# Reading the interface of a minibinder for a Thermococcus nucleotidyltransferase

The target, a Thermococcus nucleotidyltransferase or one domain of it: MVENILFEPRSLVAKTLLSGVPLSRNDRRYFYDFLEDYSEAEVLAYDLREILAEKVRVILTRKVQKLGDFYDLYLLYKYGLKVSKYKEAIIEKVVPVLRYEKYLENFRRNKASFNMRLDTILDEYELRLLNVEPDDNFVSFFNSLVKDIMKILDEIEI

The starting binder, 64 residues long: MSKAERKILELAKELGAKAYRIELEDFEEGKSIPALLLQDENGKPAVYFFKDENGEVSSVISID

Folding the sequences together gives this model.
């Protein structure tokens, strides 16, 4: 799924969603068979910095932009992770995949025309999937994010 | 269990996947970010659900 790992992922002992939660009789009936196999596990969790760099790499190497990827970066920004701070990690994610002709073609197209406006990628279906409505802070963030990514694009020569 | 968590559990059941409570480390040191993790069919992280200050799921990050 995620290639070229830059930040060591963590193996965590995680409790199930139902751990410590009393269930109603209806819930026990509804989840009956599922619950028998639903136990604690060691789960792999990627570093949020890894997720940020990978999201930018996806944006730069895909043909058609998706609003959800930009919104994911907004959520990371609200947790203190700024794209401008991880320029080197982003370049390390992007450059190796450019050896594949399809990604290189998409990257060249994106580099030439990345200056985009939010209204060009809005999709009411994706807005419903995000389970939130974009606010004015997201619009401001999006415009700033586009500029930050364009600076990163200028540093990658092909 | 909140209504949002119930919805995630229902989704997990429909997909035959598993959902776990995890604590992600905030990049800004020592700050724990509670989240729910939904795995894909291979046991890899697929979707992260984050909670707001009221304990409701407010944010979703999916991983390809």
């Amino acid at each position: 799924m995620v290639e070229n790992i830059l930040f060591e992922p963590r193996s965590l002992v995680a409790k199930t969603l139902l751990s410590g939660v009393p269930l109603s009789r209806n819930d026990r009936r509804y989840f009956y068979d599922f619950l028998e196999d639903y136990s604690e596990a060691e789960v792999l969790a990627y570093d949020l910095r890894e997720i940020l760099a990978e999201k930018v790499r996806v944006i730069l190497t895909r043909k058609v932009q998706k609003l959800g990827d930009f919104y994911d970066l907004y959520l990371l920004y609200k947790y203190g992770l700024k794209v401008s701070k991880y320029k080197e990690a982003i370049i390390e994610k992007v450059v190796p995949v450019l050896r594949y002709e399809k990604y290189l073609e998409n990257f060249r197209r994106n580099k030439a025309s990345f200056n985009m406006r939010l209204d060009t990628i809005l999709d009411e279906y994706e807005l419903r999937l995000l389970n939130v409505e974009p606010d004015d802070n997201f619009v401001s963030f999006f415009n700033s994010l586009v500029k930050d990514i364009m600076k990163i694009l200028d540093e990658i020569e092909i | 269990m909140s209504k949002a968590e119930r919805k995630i559990l229902e989704l997990a059941k429909e997909l035959g996947a598993k959902a776990y409570r995890i604590e992600l480390e905030d990049f800004e040191e020592g700050k724990s970010i509670p989240a729910l993790l939904l795995q894909d069919e291979n046991g890899k992280p697929a979707v992260y659900f984050f909670k707001d200050e009221n304990g409701e799921v407010s944010s979703v990050i999916s991983i390809d």

The binder's helix lies against target Leu17, Phe31, Phe34 and Tyr38. Its first strand runs beside target Ala14 to Leu17, and its later strands reach over Val43 and Tyr46 to Ile51, Leu75 and Tyr79. Mutated residues are always the binder's, and the partners they touch are the target's.

All structures and effects here are computed by comparing predicted interfaces, and none is measured. Each design is built on the running best, initially the starting binder, and judged against it.

## Leu9→Arg, Ala19→Thr, Phe27→Glu

Leu9 nestles among target Leu17, Leu18, Phe31, Phe34 and Tyr38. Ala19 makes backbone hydrogen bonds with Leu17 and Tyr38, and Phe27 rests on Arg49. What is the predicted effect on binding?

Negative. No reliable complex emerges. Burying charged arginine in a greasy pocket is a plausible cause, though the three changes cannot be separated.

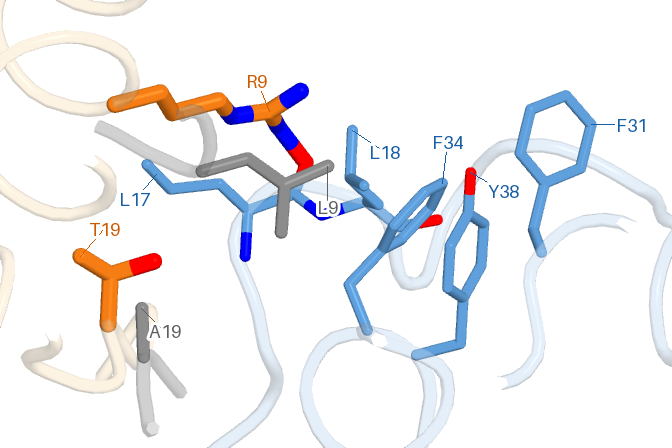
Leu9→Arg and Ala19→Thr near target Leu17, Phe31, Phe34 and Tyr38, with old side chains gray, new ones orange and target residues blue. The close-ups each come from a single predicted structure, whose polar contacts are dashed; a bond that most other predictions lack is treated as absent in the text.

## Ser59→Asn, Val60→Ile

On the last strand, Ser59 touches target Leu75 and Val60 grazes Asp72. Is this pair predicted to be deleterious?

No, it is about neutral, and the running best stays. Asn59 keeps Leu75 and Ile60 reaches Leu130, while binder Pro45 loses target Leu44. These positions seem to tolerate modest changes.

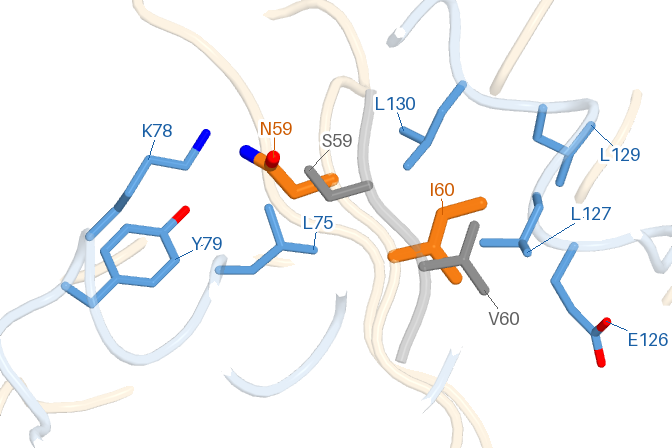
Ser59→Asn and Val60→Ile near target Leu75, Tyr79 and Leu130.

## Ala19→Ser, Tyr20→Arg, Tyr48→Phe

Ala19 sits against target Leu17, and Tyr20 covers Ala14, Thr16, Ala41 and Val43. Tyr48 touches Ile51 and hydrogen-bonds to the Tyr46 backbone. Does the trio compromise predicted binding?

Yes, it does, and the binder's placement becomes uncertain. Phenylalanine lacks tyrosine's hydrogen-bonding hydroxyl, and arginine is a poor match for a largely nonpolar patch. Either could matter.

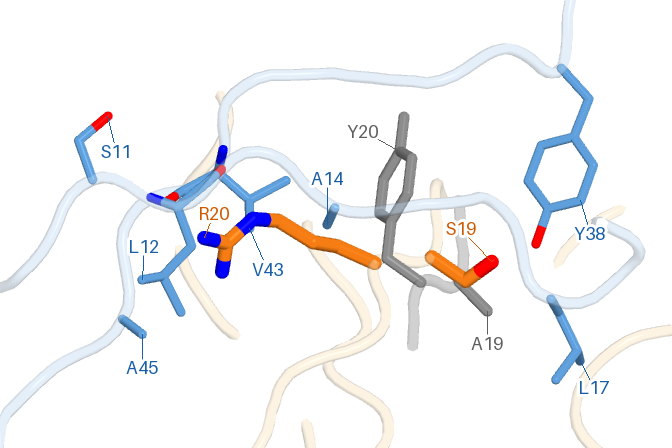
Tyr20→Arg and Ala19→Ser, laid onto the earlier pose, near target Ala14, Leu17, Tyr38 and Val43.

## Ala12→Arg

Ala12, in the helix, only brushes target Phe34. What would you expect from arginine here?

Expect weaker binding, with no convincing pose predicted. A long, charged side chain probably cannot fit where the helix approaches the target's aromatic rings.

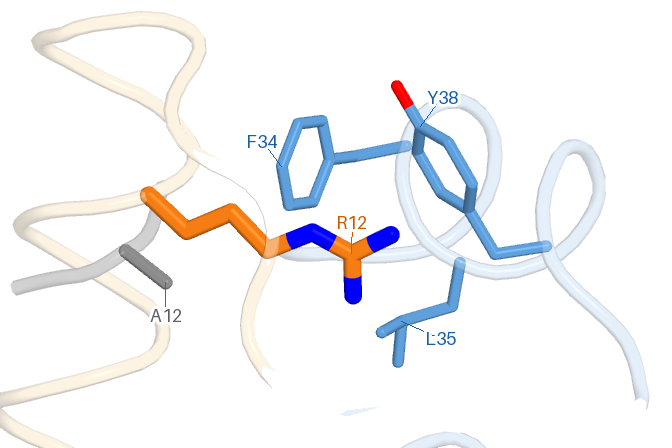
Ala12→Arg near target Phe34, Leu35 and Tyr38.

## Ala19→Gly, Asp26→Glu, Gln39→Phe

Ala19 bonds through its backbone to target Leu17 and Tyr38. Asp26 skims Tyr79, and Gln39 skims Val43. Should you expect a boost?

No, expect a decline, without a dependable pose. Glycine may loosen the first strand, or phenylalanine may crowd Val43.

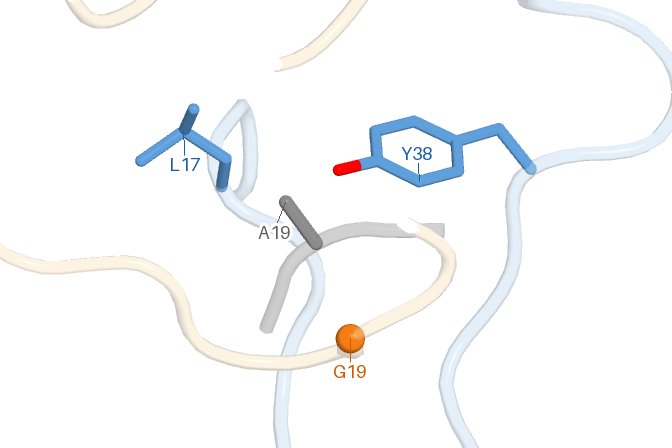
Ala19→Gly, laid onto the earlier pose, near target Leu17 and Tyr38.

## Phe27→Leu, Leu37→His, Tyr48→His

Phe27 leans on target Arg49 and Leu37 on Val43, while Tyr48 contacts Ile51 and the Tyr46 backbone. Is this variant predicted to bind more tightly than the running best?

No; predicted binding is weaker and the pose is unresolved. The histidines put polar rings beside nonpolar target residues, which may contribute.

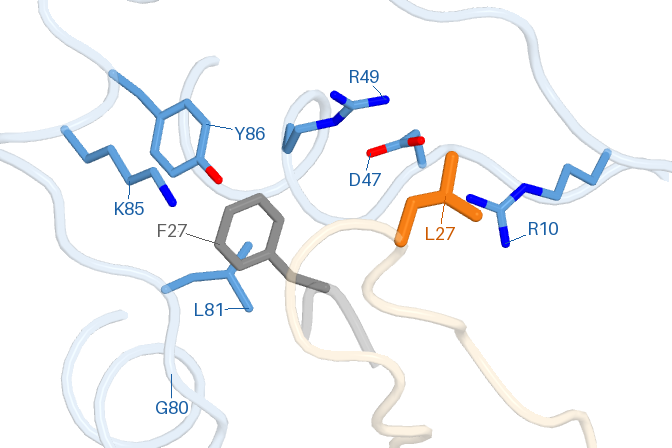
Phe27→Leu near target Arg10, Asp47, Arg49 and Leu81.

## Phe27→Tyr, Leu37→Ile, Gln39→Leu

Phe27 lies in a loop against target Arg49. On the second strand, Leu37 presses on Val43 and Gln39 just reaches it. What is the predicted effect on binding?

Strongly positive, and all three mutations enter the running best. Tyr27 meets target Arg10 and Asp47, and Leu39 settles onto Val43 as Ile37 eases away. Tyrosine's hydroxyl plausibly suits those charged neighbours, and leucine suits valine, but the credit is shared.

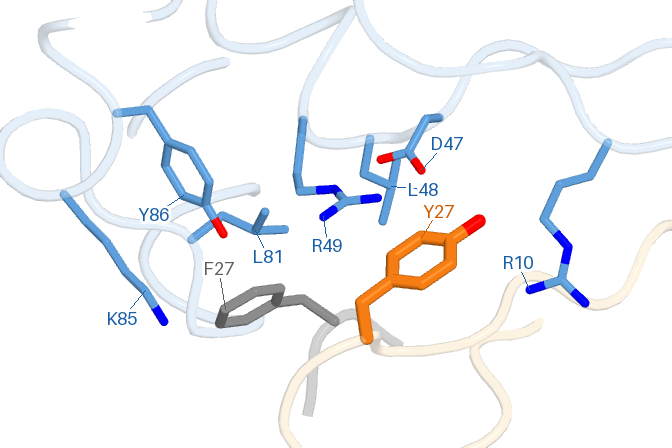
Phe27→Tyr near target Arg10, Asp47, Leu48 and Arg49.

## Leu36→Ile, Phe50→Val, Ile61→Glu

Leu36 grazes target Leu17. Phe50 lies on Leu75 and Tyr79, and Ile61 on Ile51, Asp72 and Leu76. Are these mutations predicted to be deleterious?

Yes, severely, and no credible pose remains. Glutamate would bring negative charge beside Asp72 and into a hydrophobic patch, while valine probably covers less than the ring it replaces.

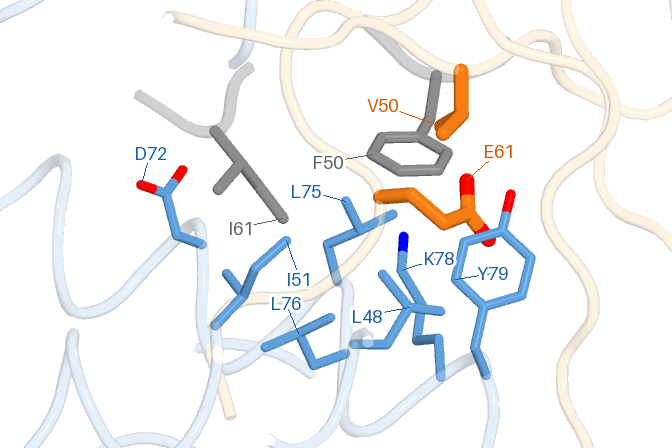
Ile61→Glu and Phe50→Val, laid onto the earlier pose, near target Ile51, Asp72, Leu75, Leu76 and Tyr79.

## Ile22→Phe, Pro45→Trp

Ile22 touches target Ala14, and Pro45, in a loop, touches Leu44 and Ala45. Do these larger residues compromise predicted binding?

Yes, greatly, leaving the pose in doubt. The rings may be too bulky for these spots, and losing proline could also reshape the loop.

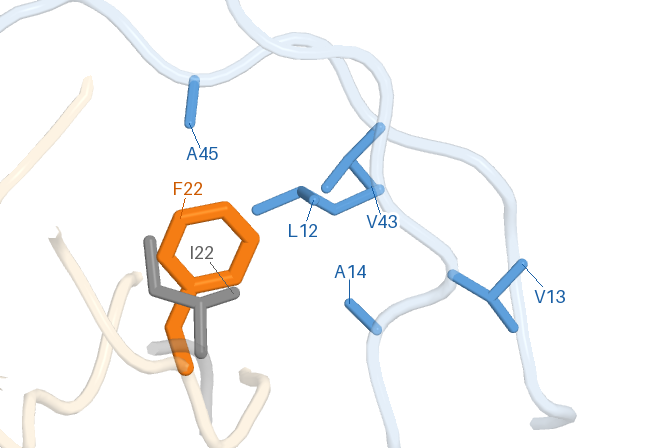
Ile22→Phe near target Leu12, Ala14 and Val43.

## Leu9→Trp, Ile33→Val

Leu9 fills the space between target Leu17, Phe31, Phe34 and Tyr38, and Ile33 touches Tyr79. What would you expect from this pair?

Expect much weaker binding. Trp9 keeps those partners and adds Thr16, and Val33 keeps Tyr79. However, binder Ile8 and Ala19 both lose target Leu17, suggesting that tryptophan wedges its neighbours away. The smaller valine may also play a part.

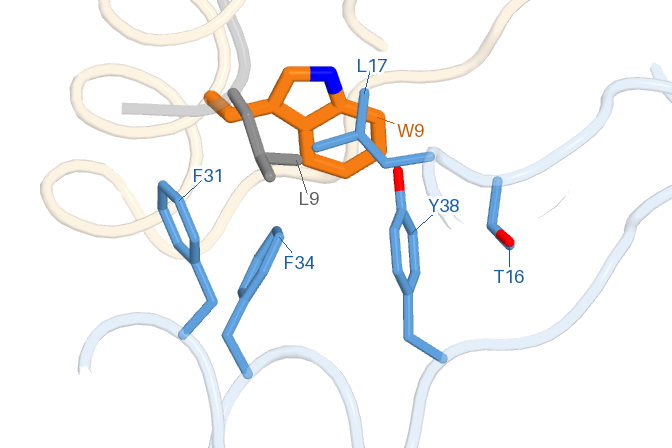
Leu9→Trp near target Thr16, Leu17, Phe31, Phe34 and Tyr38.

## Glu28→Gln, Ile37→Leu, Val60→Ala

Glu28 forms a salt bridge with target Lys85. Ile37 lightly touches Val43, and Val60 brushes Asp72 and Leu130. Should you expect a boost?

Yes, a boost is predicted, and this becomes the running best. Gln28 gives up the salt bridge and lies against Gly80, Leu37 grazes Val43 to Ala45, and Ala60 barely meets Asp72. Binder Tyr20 also regains target Val43. No single cause stands out, but the salt bridge appears dispensable.

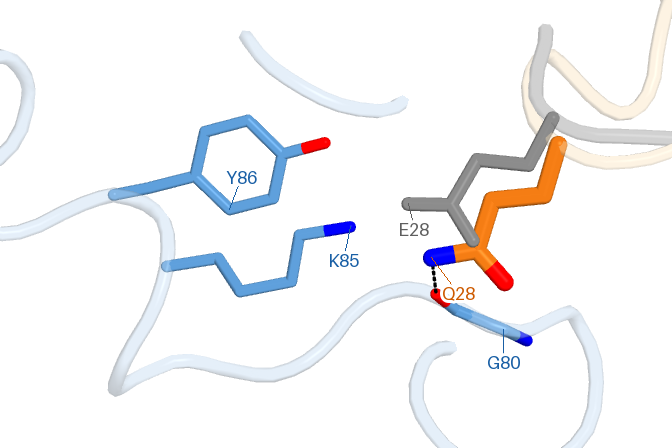
Glu28→Gln near target Gly80, Lys85 and Tyr86.

## Asp26→Pro

Asp26, in the loop beside Tyr27, makes only glancing contact with target Tyr79. Is the proline variant predicted to bind more tightly?

Yes, it is, and Pro26 is carried forward. Proline has no lasting target contact, but binder Tyr27 gains a hydrogen bond to the target Leu48 backbone. Binder Gln28 gains one to the Lys78 backbone and meets Tyr79. Proline probably holds the loop in a shape that presents both neighbours well.

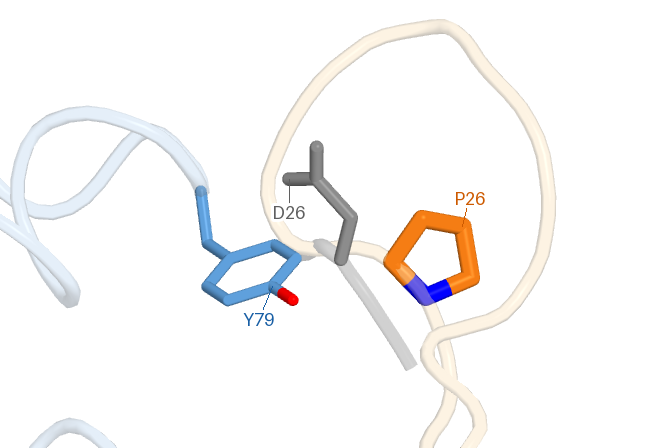
Asp26→Pro near target Tyr79.

## Tyr48→Trp, Ser62→Ile

Tyr48 contacts target Ala45 and Ile51 and hydrogen-bonds to the Tyr46 backbone. Ser62 bonds through its own backbone to Lys55. What is the predicted effect?

Strongly negative, with no trustworthy pose. Like phenylalanine and histidine before it, tryptophan cannot reproduce tyrosine's hydroxyl. That is a possible common cause, although position 48 never changes alone.

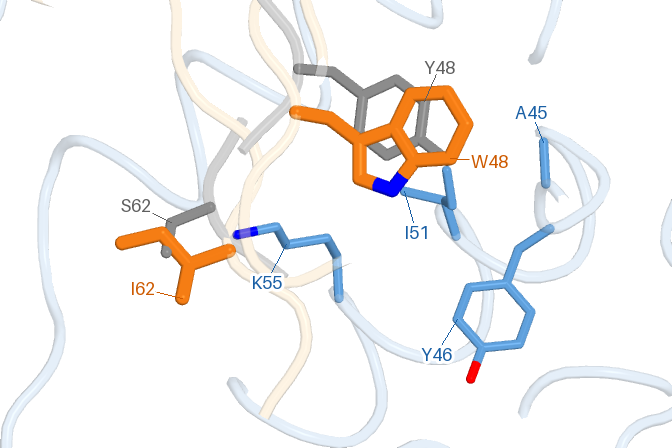
Tyr48→Trp and Ser62→Ile near target Ala45, Tyr46, Ile51 and Lys55.

## Phe50→Leu

Phe50, on the third strand, spans target Leu75 and Tyr79. Is leucine predicted to be deleterious here?

Yes, it is. Leu50 keeps Leu75 but trades Tyr79 for Leu76, and binder Tyr27 loses its hydrogen bonds to target Asp47 and Leu48. Together with the earlier valine design, this suggests the site wants an aromatic ring's reach as well as hydrophobicity.

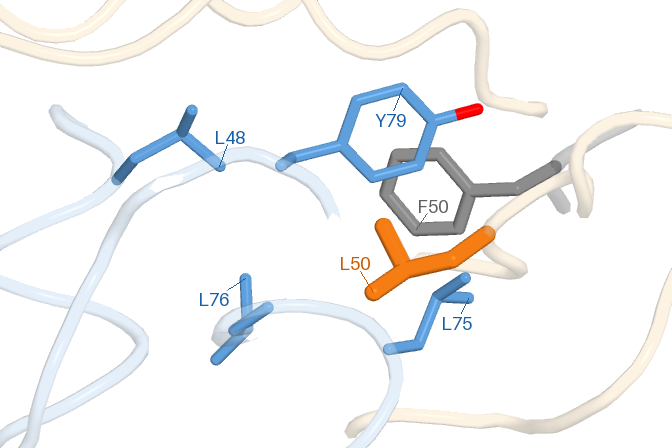
Phe50→Leu near target Leu48, Leu75, Leu76 and Tyr79.

## Lys18→Glu, Pro45→Glu, Asp64→Glu

Lys18 touches target Phe34 and Tyr38 and forms a salt bridge with Asp37. Pro45 rests on Tyr46, and Asp64 brushes Met1. Do the glutamates compromise predicted binding?

Yes, badly, and the complex is no longer placed with confidence. Reversing the charge opposite Asp37 probably turns attraction into repulsion, though losing Pro45 may matter too.

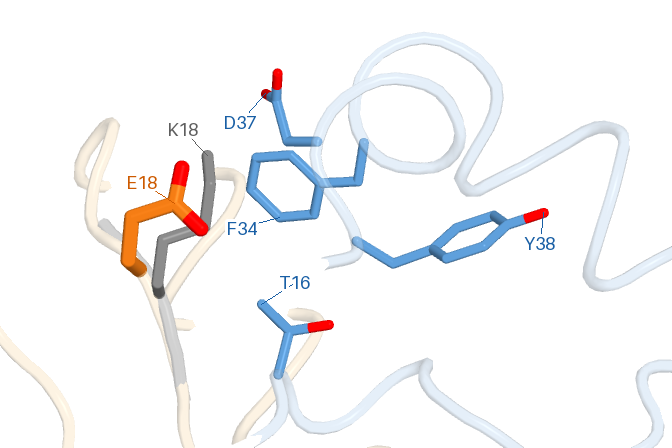
Lys18→Glu near target Phe34, Asp37 and Tyr38.

## Leu15→Asn, Ser32→Pro

Neither Leu15, in the helix, nor Ser32, in a loop, touches the target consistently. What would you expect from changing them?

Expect stronger binding; both mutations join the running best. The new residues also stay clear of the target, while binder Tyr20 gains target Lys15 and binder Lys18 loses Tyr38. These contacts do not explain the gain, which may come from the binder's own shape.

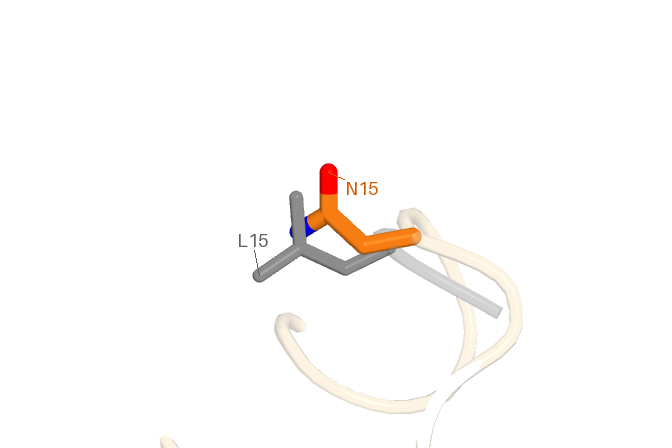
Leu15→Asn, with no target residue close enough to draw.

## Ala4→Lys, Val47→Ala

Ala4 in the helix and Val47 in the third strand have no persistent target partners. Should you expect a boost?

No, expect a decline. Neither replacement engages the target, and small contact shifts elsewhere give no clear reason. Trimming valine could weaken the binder's internal packing.

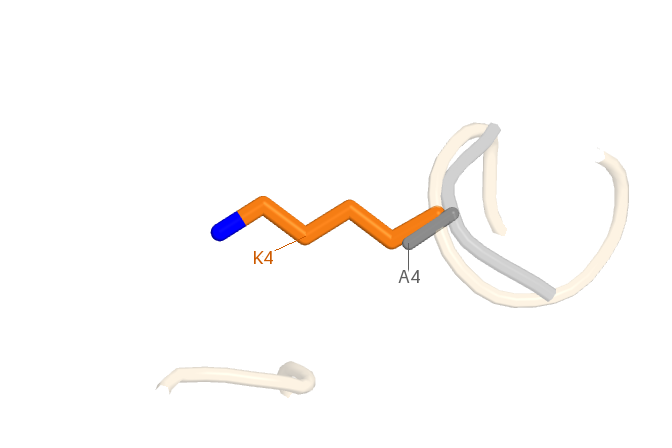
Ala4→Lys, with no target residue within drawing range.

## Ala4→Lys, Pro34→Lys, Val47→Ala

The same pair now comes with a mutation at Pro34, on the second strand. None of the three original residues holds a target contact. Is this variant predicted to bind more tightly than the running best?

No; predicted binding is far weaker, and the pose is unreliable. Pro34→Lys is the only difference from the previous design, so it appears to deepen the loss in this background, perhaps by disturbing the fold.

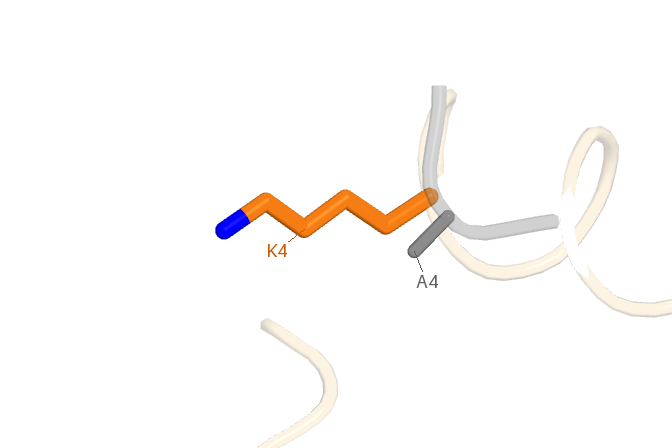
Ala4→Lys, laid onto the earlier pose, with no target residue near enough to show.

## Lys13→Arg, Arg21→Lys, Leu39→Ala

Lys13 lies along target Tyr30, Phe31 and Phe34. Arg21 pairs backbones with Lys15, touches Leu17 and hydrogen-bonds to the Thr16 and Leu17 backbone. Leu39 grazes Val43. What is the predicted effect?

Strongly negative. Arg13 swaps packing on Tyr30 for a bond to its backbone, and Ala39 leaves Val43. Lys21 keeps the backbone pairing but replaces the Thr16 and Leu17 bonds with one to Ser19. Binder Lys18 also loses its salt bridge. Preserving charge apparently does not preserve geometry, though the blame cannot be divided.

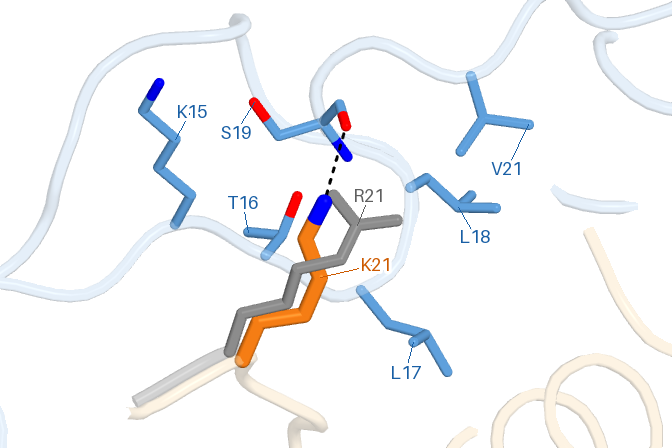
Arg21→Lys near target Lys15, Thr16, Leu17 and Ser19.

## What this target wants

The overall best is the design that adds Leu15→Asn and Ser32→Pro. It also carries Asp26→Pro, Phe27→Tyr, Glu28→Gln, Gln39→Leu and Val60→Ala. Its interface is confidently modelled, and it is predicted to bind far better than the starting binder.

Its sequence: MSKAERKILELAKENGAKAYRIELEPYQEGKPIPALLLLDENGKPAVYFFKDENGEVSSAISID

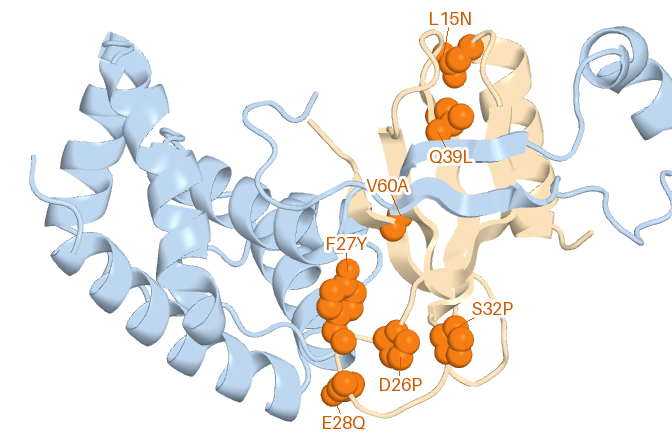
The final complex, with the target pale blue, the binder pale orange and side chains that differ from the start as orange spheres.

On the binder's helix, the predictions favor a medium-sized hydrophobe, Leu9, and a small Ala12 against the target's Phe34 patch. On the first strand they favor Lys18 opposite target Asp37, a compact Ala19, Tyr20 over the nonpolar surface, and Arg21 bonding to the target backbone.

Across the rest of the site, they favor binder Tyr27 and Tyr48, which both pack and hydrogen-bond, aromatic Phe50 against target Tyr79, and hydrophobic Ile61 by target Leu75 and Leu76. Pro26 seems to help by positioning its neighbours. The evidence is cleanest at binder positions 12, 26 and 50, which change singly.

The predictions argue against burying charge in hydrophobic patches, placing acids opposite target Asp37 or Asp72, forcing large rings into snug spaces, and assuming that residues with no target contact are free to change.